The target is HesB, an iron-sulfur cluster assembly protein from Actinomycetes, and the binder is a 122-residue nanobody.

Target sequence: MLTLTESATTAVKAIIDGTPDVAGGGLRIGQGSDDNPGFAVSVVARPEPGDSTVESDGAKVFLEPAASAVLDDKTLDAQMTDGSVTFALVPQVA

Starting nanobody: DVQLVESGGGSVQAGGSLRLSCAASGRTSSIGVMAWFRQAPGKEREFVVAIILNFGITSYADSVKGRFTISVDNAKDTVYLQMNSLKPEDTAVYYCAAVRGLRYYEEDIDYWGLGTQVTVSS

Structure prediction before any mutation:
């Protein structure tokens, strides 16, 4: 299961708080396309049918089933600097 | 300072597509979010879409979800708005916007473009 660091939890909350029209929402991670491989990440008001939900201290992350499988052994980390944010996916410590 | 220049606007029949571009120049390294707003005649300017540049995180207004797609080039100084399945109610001046933080409510926008007209005829 994907986990979040404390910094990533804080970053997700800050993003949701700064986003118009998404009260009670979270960060949705899905798989990319053939033309844009990797992950598609969006702010959404609610999960899509079939999504998994990871919650950390009120921060919500919704995972598309394909993304959930790929991220099962990952931790989402974040760095917030002067109003900017950078996310990283790192291996979980076994 | 940051300058934003929109392009790609024009006229199209309902059901058609347009692709808008917004090129950012100047001191762009501090920009965290780029966004599109629009203003139809006689209406207030409304949020359309935003992208948080460092991870490509997007947010769309409900009225455009599934029809509009924001993307960014590899240098993260140009954003594109692909507008498909256009409707007459999409007719507006489209403004590029940028912020140095993560908050992109209209009152939090730091930089605005001059706007590009999109007209969708029935």
């Amino acid at each position: 299961m994907l986990t979040l660091t404390e910094s990533a939890t804080t970053a997700v909350k800050a993003i949701i708080d700064g986003t118009p029209d998404v009260a009670g929402g979270g960060l949705r991670i899905g798989q990319g396309s053939d033309d844009n491989p990797g992950f598609a990440v969006s702010v959404v008001a609610r999960p899509e049918p079939g999504d998994s939900t990871v919650e950390s201290d009120g921060a919500k992350v919704f995972l598309e089933p394909a993304a959930s499988a790929v991220l099962d052994d990952k931790t989402l980390d974040a760095q917030m600097t002067d109003g900017s944010v950078t996310f990283a996916l790192v291996p979980q410590v076994a | 300072d940051v300058q934003l220049v929109e392009s790609g606007g024009g006229s199209v029949q309902a059901g058609g597509s347009l692709r808008l571009s917004c090129a950012a120049s100047g001191r762009t390294s501090s920009i965290g979010v780029m966004a599109w707003f629009r203003q139809a005649p006689g209406k207030e300017r409304e949020f359309v879409v935003a992208i948080i540049l460092n991870f490509g995180i997007t947010s769309y207004a409900d009225s455009v979800k599934g029809r509009f797609t924001i993307s960014v080039d590899n240098a993260k100084d140009t954003v594109y708005l692909q507008m498909n399945s256009l409707k007459p109610e999409d007719t507006a001046v489209y403004y590029c916007a940028a912020v140095r933080g993560l908050r992109y409510y209209e009152e939090d926008i730091d930089y605005w473009g001059l706007g590009t007209q999109v007209t969708v005829s029935s």

Residues are numbered sequentially along each chain, without an antibody numbering scheme. The site on HesB spans the end of a helix (A14 to G18), the loop that follows (T19 to V22), and strand residues including L27, V41 to V44 and V85 to F87. At the start, the nanobody's CDR2 lies mainly against the strands, while its CDR3 meets the helix end and loop.

All structures and outcomes here are computed, not measured. Each trial makes one mutation in the parent sequence, meaning the best design so far, and is compared with it.

How does G32T, in CDR1, affect the bound state?

Prediction: It is stabilised. Glycine makes no steady contact, whereas threonine grazes the target's G83 and S84. Elsewhere in the nanobody, framework residue F47 settles against the target's P20, and R103 loses its salt bridge to the target's D17. A small side chain may help seat the loop, though these shifts make the cause hard to isolate. G32T joins the parent sequence.

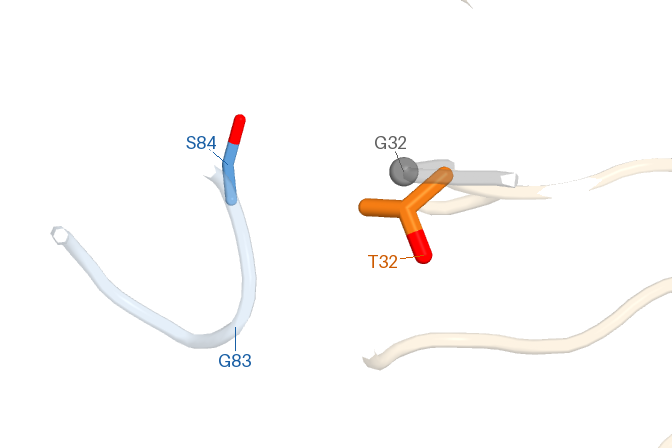
G32T beside target G83 and S84, with the old side chain gray, the new one orange and target residues blue. The close-ups each come from a single predicted structure, whose polar contacts are dashed; the discussion ignores those that don't recur across predictions.

How does G101K, in CDR3, rate as a change to binding?

Prediction: Very harmful, most likely. The glycine only brushes the target's G83, yet with lysine the complex has no reliable pose. There may be no room for a long, charged side chain, or the loop may need glycine's flexibility.

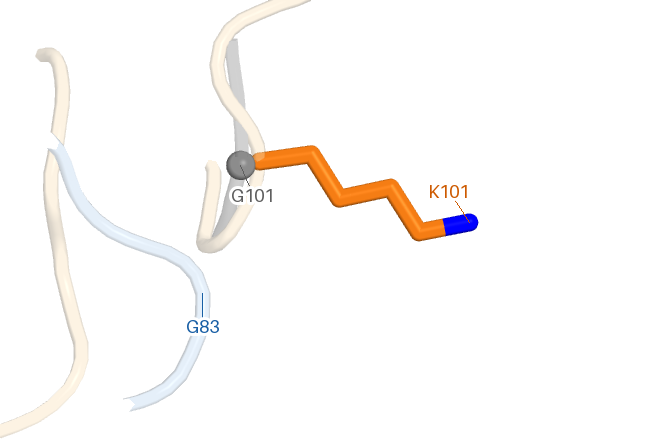
G101K with target G83.

Is Y104I, also in CDR3, bad news for binding?

Prediction: Yes, binding suffers badly. The tyrosine lies against the target's G18, T19 and P20, hydrogen-bonds to T19, and makes a backbone-to-backbone hydrogen bond with G18. Isoleucine yields no dependable pose. It keeps some hydrophobic bulk, but probably cannot replace a flat ring with a polar tip.

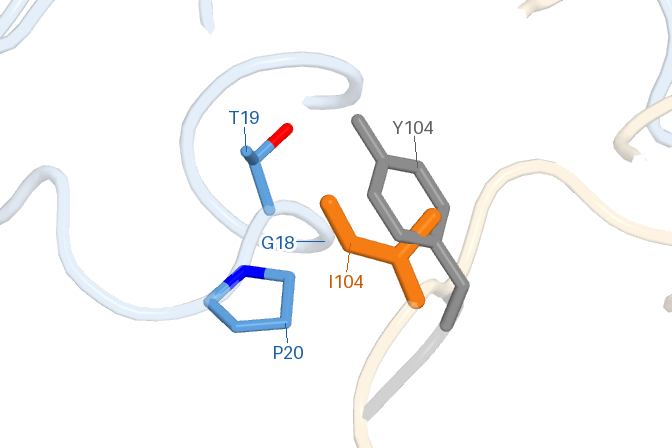
Y104I laid onto the parent's pose, with target G18, T19 and P20.

Would the neighbouring CDR3 mutation Y105T bind better or worse than the parent sequence?

Prediction: Far worse. This tyrosine also covers the target's G18 to P20, and it hydrogen-bonds to the backbone of D17. With threonine, no convincing pose emerges. The hydroxyl survives, but presumably on too short a side chain to do the same work.

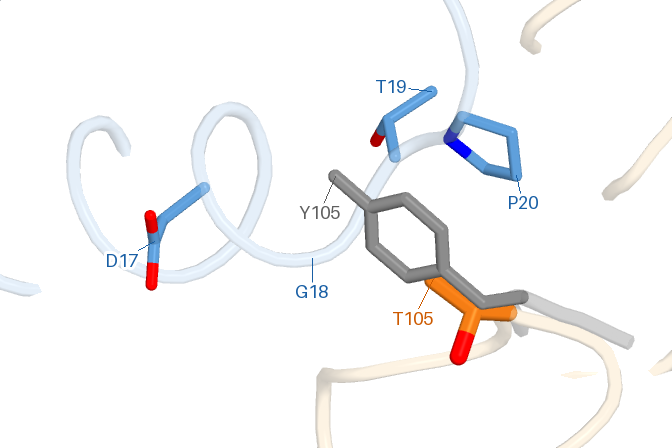
Y105T with target D17 to P20.

What is N54D, in CDR2, likely to do to binding?

Prediction: Likely diminish it. Asparagine hydrogen-bonds to the backbone of the target's V85, while aspartate merely skims S84. The two are similar in shape, but aspartate is charged and lacks the amide's hydrogen-bond donor, which may explain the loss. The nanobody's R103 regains its salt bridge to the target's D17, without making up the difference.

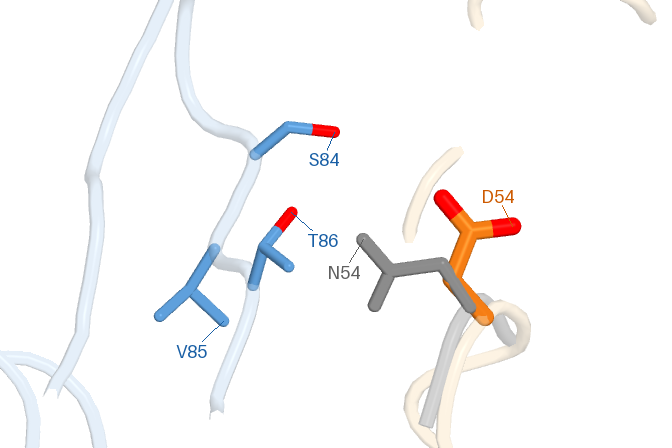
N54D with target S84, V85 and T86.

What happens to the bound state with Y105N?

Prediction: It is strongly destabilised. Asparagine gives up tyrosine's hydrogen bond to the target's D17 and its close packing, keeping only faint contact with G18 and P20. The nanobody's N54 also loses its bond to the target's V85. As with threonine, a small polar group seems a poor substitute for the ring.

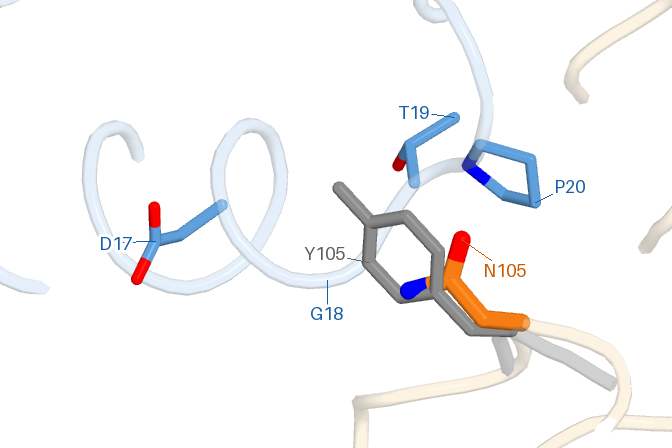
Y105N with target D17 to P20.

How should we rate Y104R?

Prediction: Very harmful, most likely. No trustworthy pose remains to replace tyrosine's fit over the target's G18 to P20. Arginine has length and can donate hydrogen bonds, but its flexible, charged side chain is probably a poor match for this uncharged stretch.

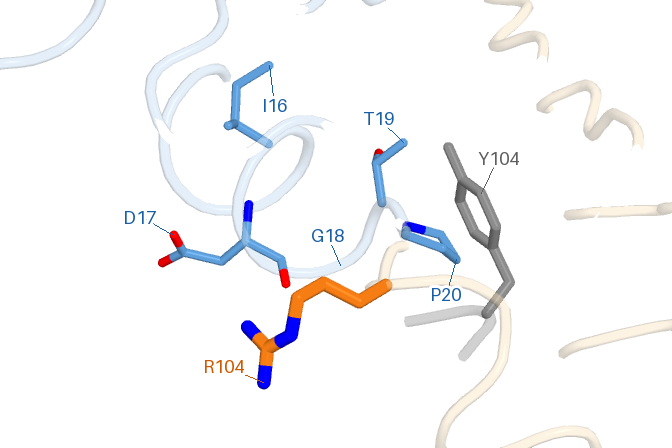
Y104R laid onto the parent's pose, with target I16 to P20.

Does Y104H spell trouble for binding?

Prediction: Yes, serious trouble. Histidine keeps an aromatic ring, yet it too gives no reliable pose. Taken together, the substitutions suggest that tyrosine's particular size and hydroxyl suit the job of covering the target's loop while bonding to T19.

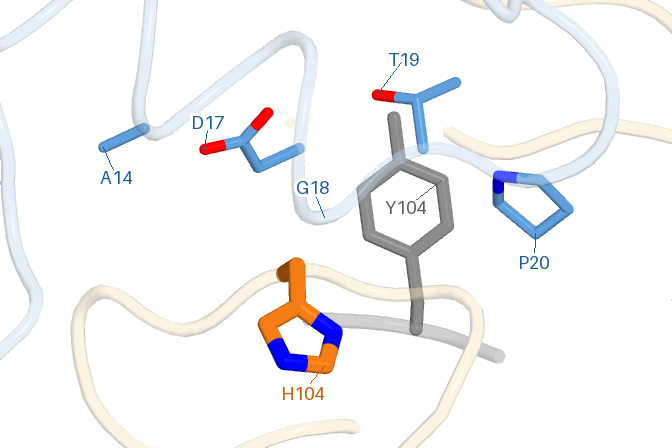
Y104H laid onto the parent's pose, with target A14 and D17 to P20.

Would T32Y, back in CDR1, bind better or worse than the parent sequence?

Prediction: Worse. Tyrosine presses against the target's S84, where threonine only grazes G83 and S84. The nanobody's K65 also comes near the target's R46, bringing positive charges together. The contacts don't settle the cause, but a modest side chain seems to suit this position better than either glycine or a large ring.

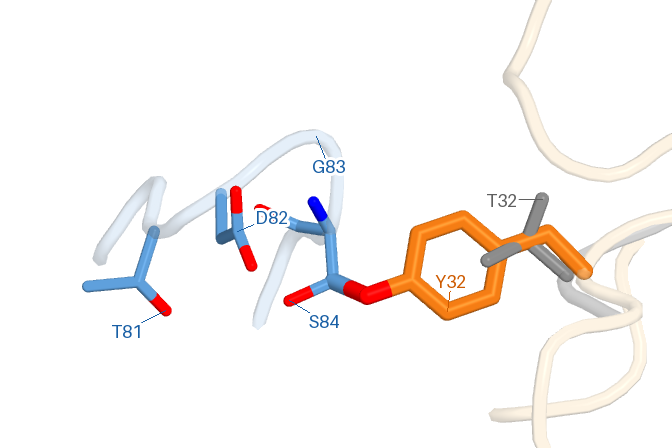
T32Y with target T81 to S84.

What should we expect from S59L, in CDR2?

Prediction: Much weaker binding. Serine sits in light contact with the target's T19, V22 and V43, and leucine leaves the complex without a dependable pose. Nearby valines might seem to invite a hydrophobic side chain, but the gap is probably too tight for this one.

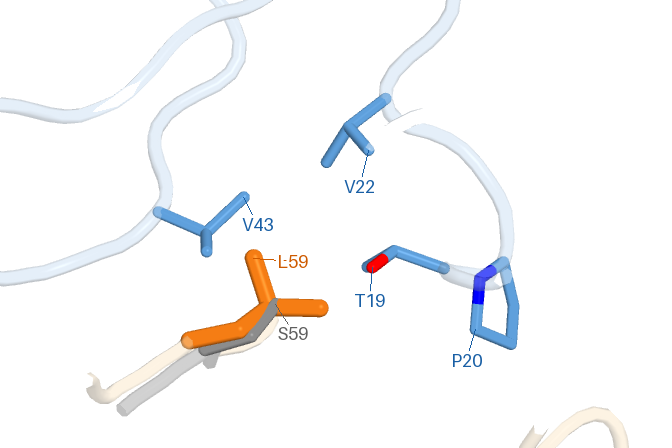
S59L with target T19, P20, V22 and V43.

How would you characterise the effect of F55L, in CDR2, on the bound state?

Prediction: It is stabilised. Phenylalanine rests against the target's F87, while leucine reaches both V85 and F87. A branched aliphatic side chain appears to fit this hydrophobic patch better, even though the nanobody's I57 loses its own contact with F87. F55L joins G32T in the parent sequence.

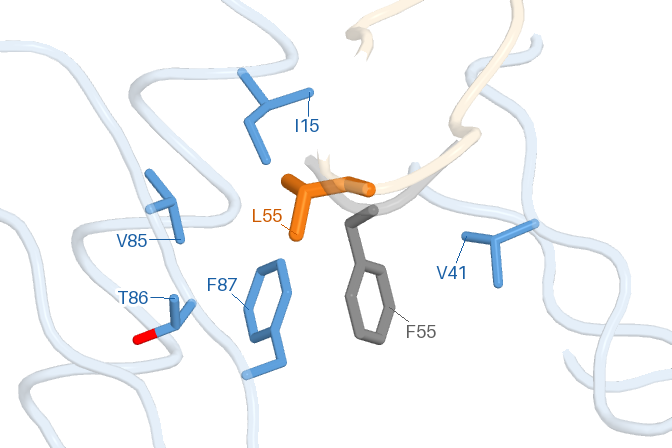
F55L with target I15, V41 and V85 to F87.

How does I57P, further along CDR2, rate?

Prediction: Very harmful, most likely. Isoleucine nestles against the target's L27, V41 and S42, and proline produces no credible pose. It offers less hydrophobic reach and constrains the backbone, which could disturb the hydrogen bonds that the nanobody's adjacent T58 makes to the target strand.

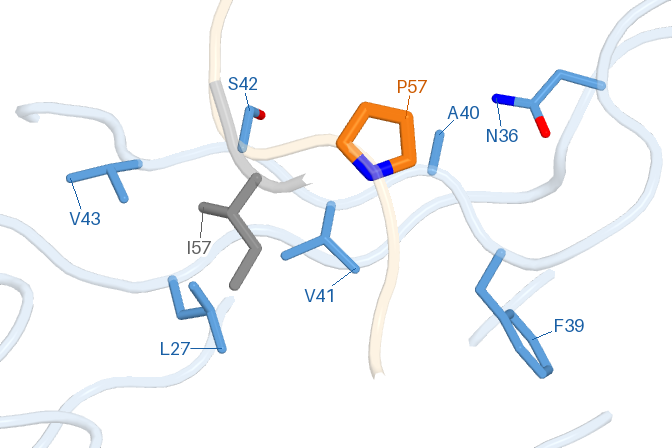
I57P with nearby target residues, including L27 and V41 to V43.

Is S59A bad news for binding?

Prediction: No, it's neutral news. Alanine keeps serine's light contact with the target's T19 and V43, though not V22. The hydroxyl seems dispensable, which fits the idea that size is what matters here. The parent sequence keeps serine.

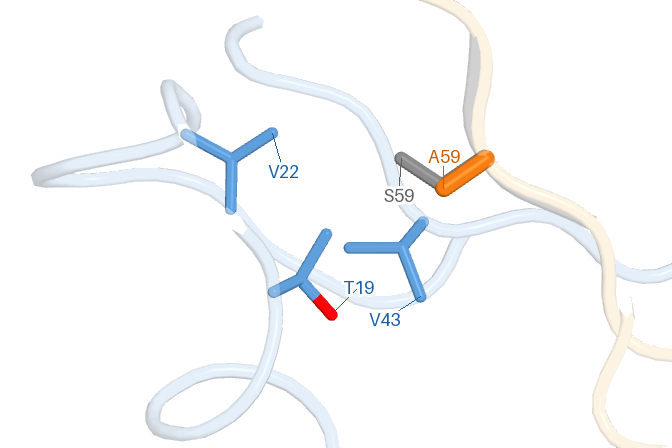
S59A with target T19, V22 and V43.

Would T58I, in CDR2, bind better or worse than the parent sequence?

Prediction: Worse. Threonine and isoleucine make the same backbone-to-backbone hydrogen bonds with the target's V41 and V43, pairing with it as strands do in a sheet. The contacts therefore don't explain the drop.

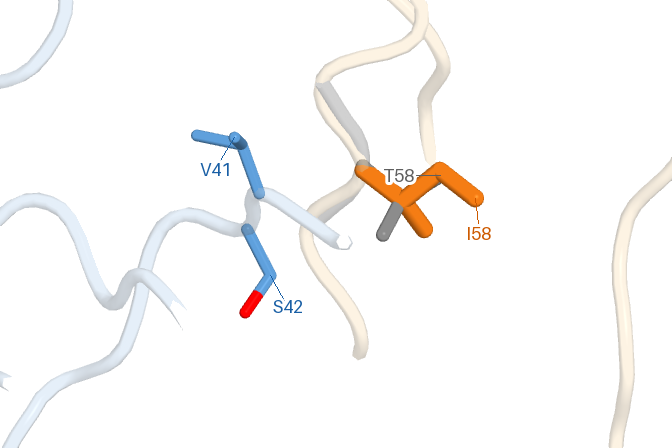
T58I with target V41 and S42.

What is R103Y, in CDR3, likely to do to binding?

Prediction: Likely diminish it sharply. In the parent sequence, arginine hydrogen-bonds to the backbone of the target's D17 and lies against G18. Tyrosine gives no reliable pose. Helix ends like this one expose backbone carbonyls, which may favor a flexible, positive donor over a rigid ring.

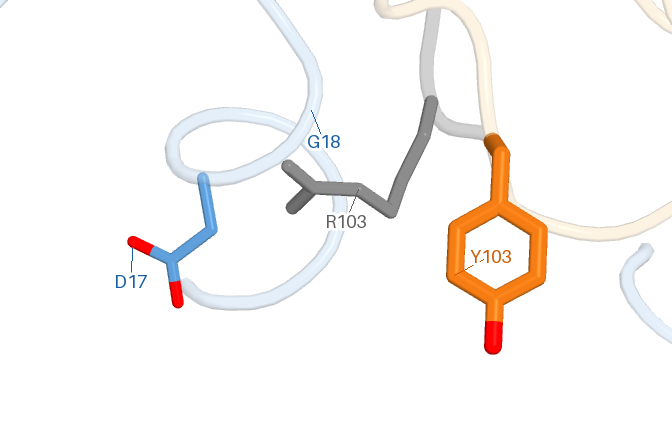
R103Y laid onto the parent's pose, with target D17 and G18.

And how does the bound state fare with R103I?

Prediction: It is strongly destabilised. No convincing pose is found. Isoleucine's side chain cannot hydrogen-bond to the target's D17, and hydrophobic contact with G18 alone is presumably not enough.

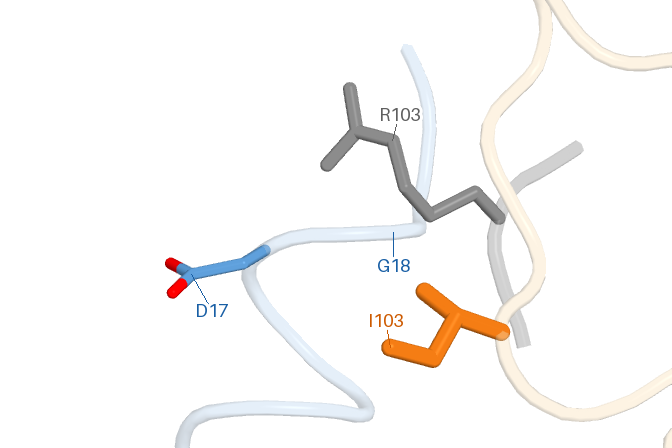
R103I laid onto the parent's pose, with target D17 and G18.

What is the verdict on R103T?

Prediction: Very harmful, most likely. Again the pose is left uncertain. Threonine can donate a hydrogen bond, but it is short and neutral, so arginine's combination of reach and charge may be what counts beside the target's D17.

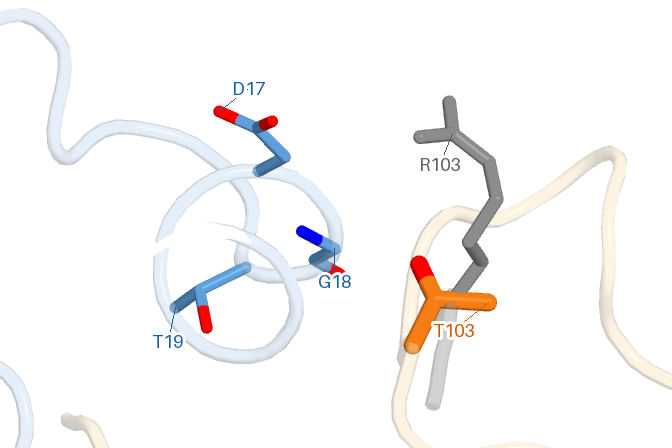
R103T laid onto the parent's pose, with target D17, G18 and T19.

Is S59Y a problem for binding?

Prediction: Yes, binding suffers badly. Tyrosine turns serine's light touches on the target's T19, V22 and V43 into real packing and adds a hydrogen bond to the backbone of D21. But the pose shifts: the nanobody's T58 loses its backbone bond to the target's V41, and framework residue D62 loses its salt bridge to the target's R46. The bulky ring seems to win local contacts by displacing its neighbours.

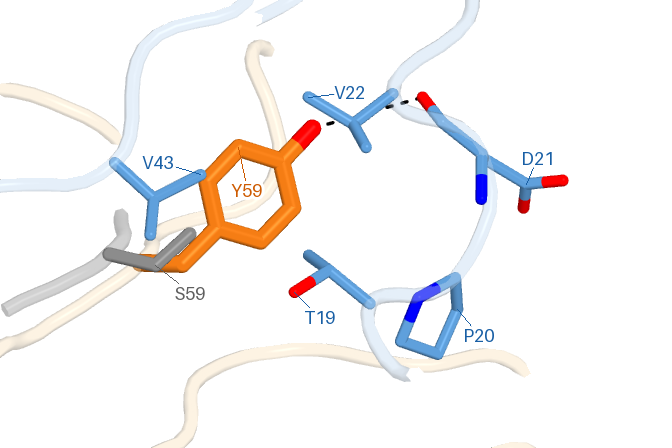
S59Y with target T19 to V22 and V43.

The best design overall carries G32T and F55L. It is predicted to bind far better than the starting nanobody, with a confidently modelled interface.

Final nanobody: DVQLVESGGGSVQAGGSLRLSCAASGRTSSITVMAWFRQAPGKEREFVVAIILNLGITSYADSVKGRFTISVDNAKDTVYLQMNSLKPEDTAVYYCAAVRGLRYYEEDIDYWGLGTQVTVSS

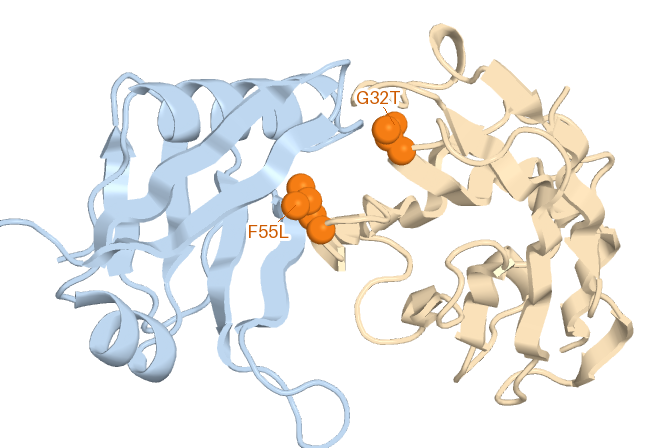
The final complex, with the target pale blue, the nanobody pale orange and the side chains changed from the start as orange spheres.

So what does HesB want from a binder? At its helix end and loop, D17 to P20, the predictions favor arginine at nanobody position 103 and tyrosines at 104 and 105, combining hydrogen bonds with broad packing. Every replacement tried there is predicted to be very costly.

Along the target's strands, they favor a CDR2 with an amide at 54 to bond with the V85 backbone, leucine at 55 against V85 and F87, isoleucine at 57 against L27 and V41, and threonine at 58, whose backbone pairs with V41 and V43. The nanobody's I52, F47 and D62 add contacts with the target's I15, P20 and R46 respectively, though none is tested by mutation.

Lightly touching positions do best in the models when they stay small: threonine at 32, serine or alanine at 59, and glycine at 101. The changes to avoid are bulk at those positions, aspartate at 54, proline at 57, and extra contacts that come at the cost of the backbone pairing.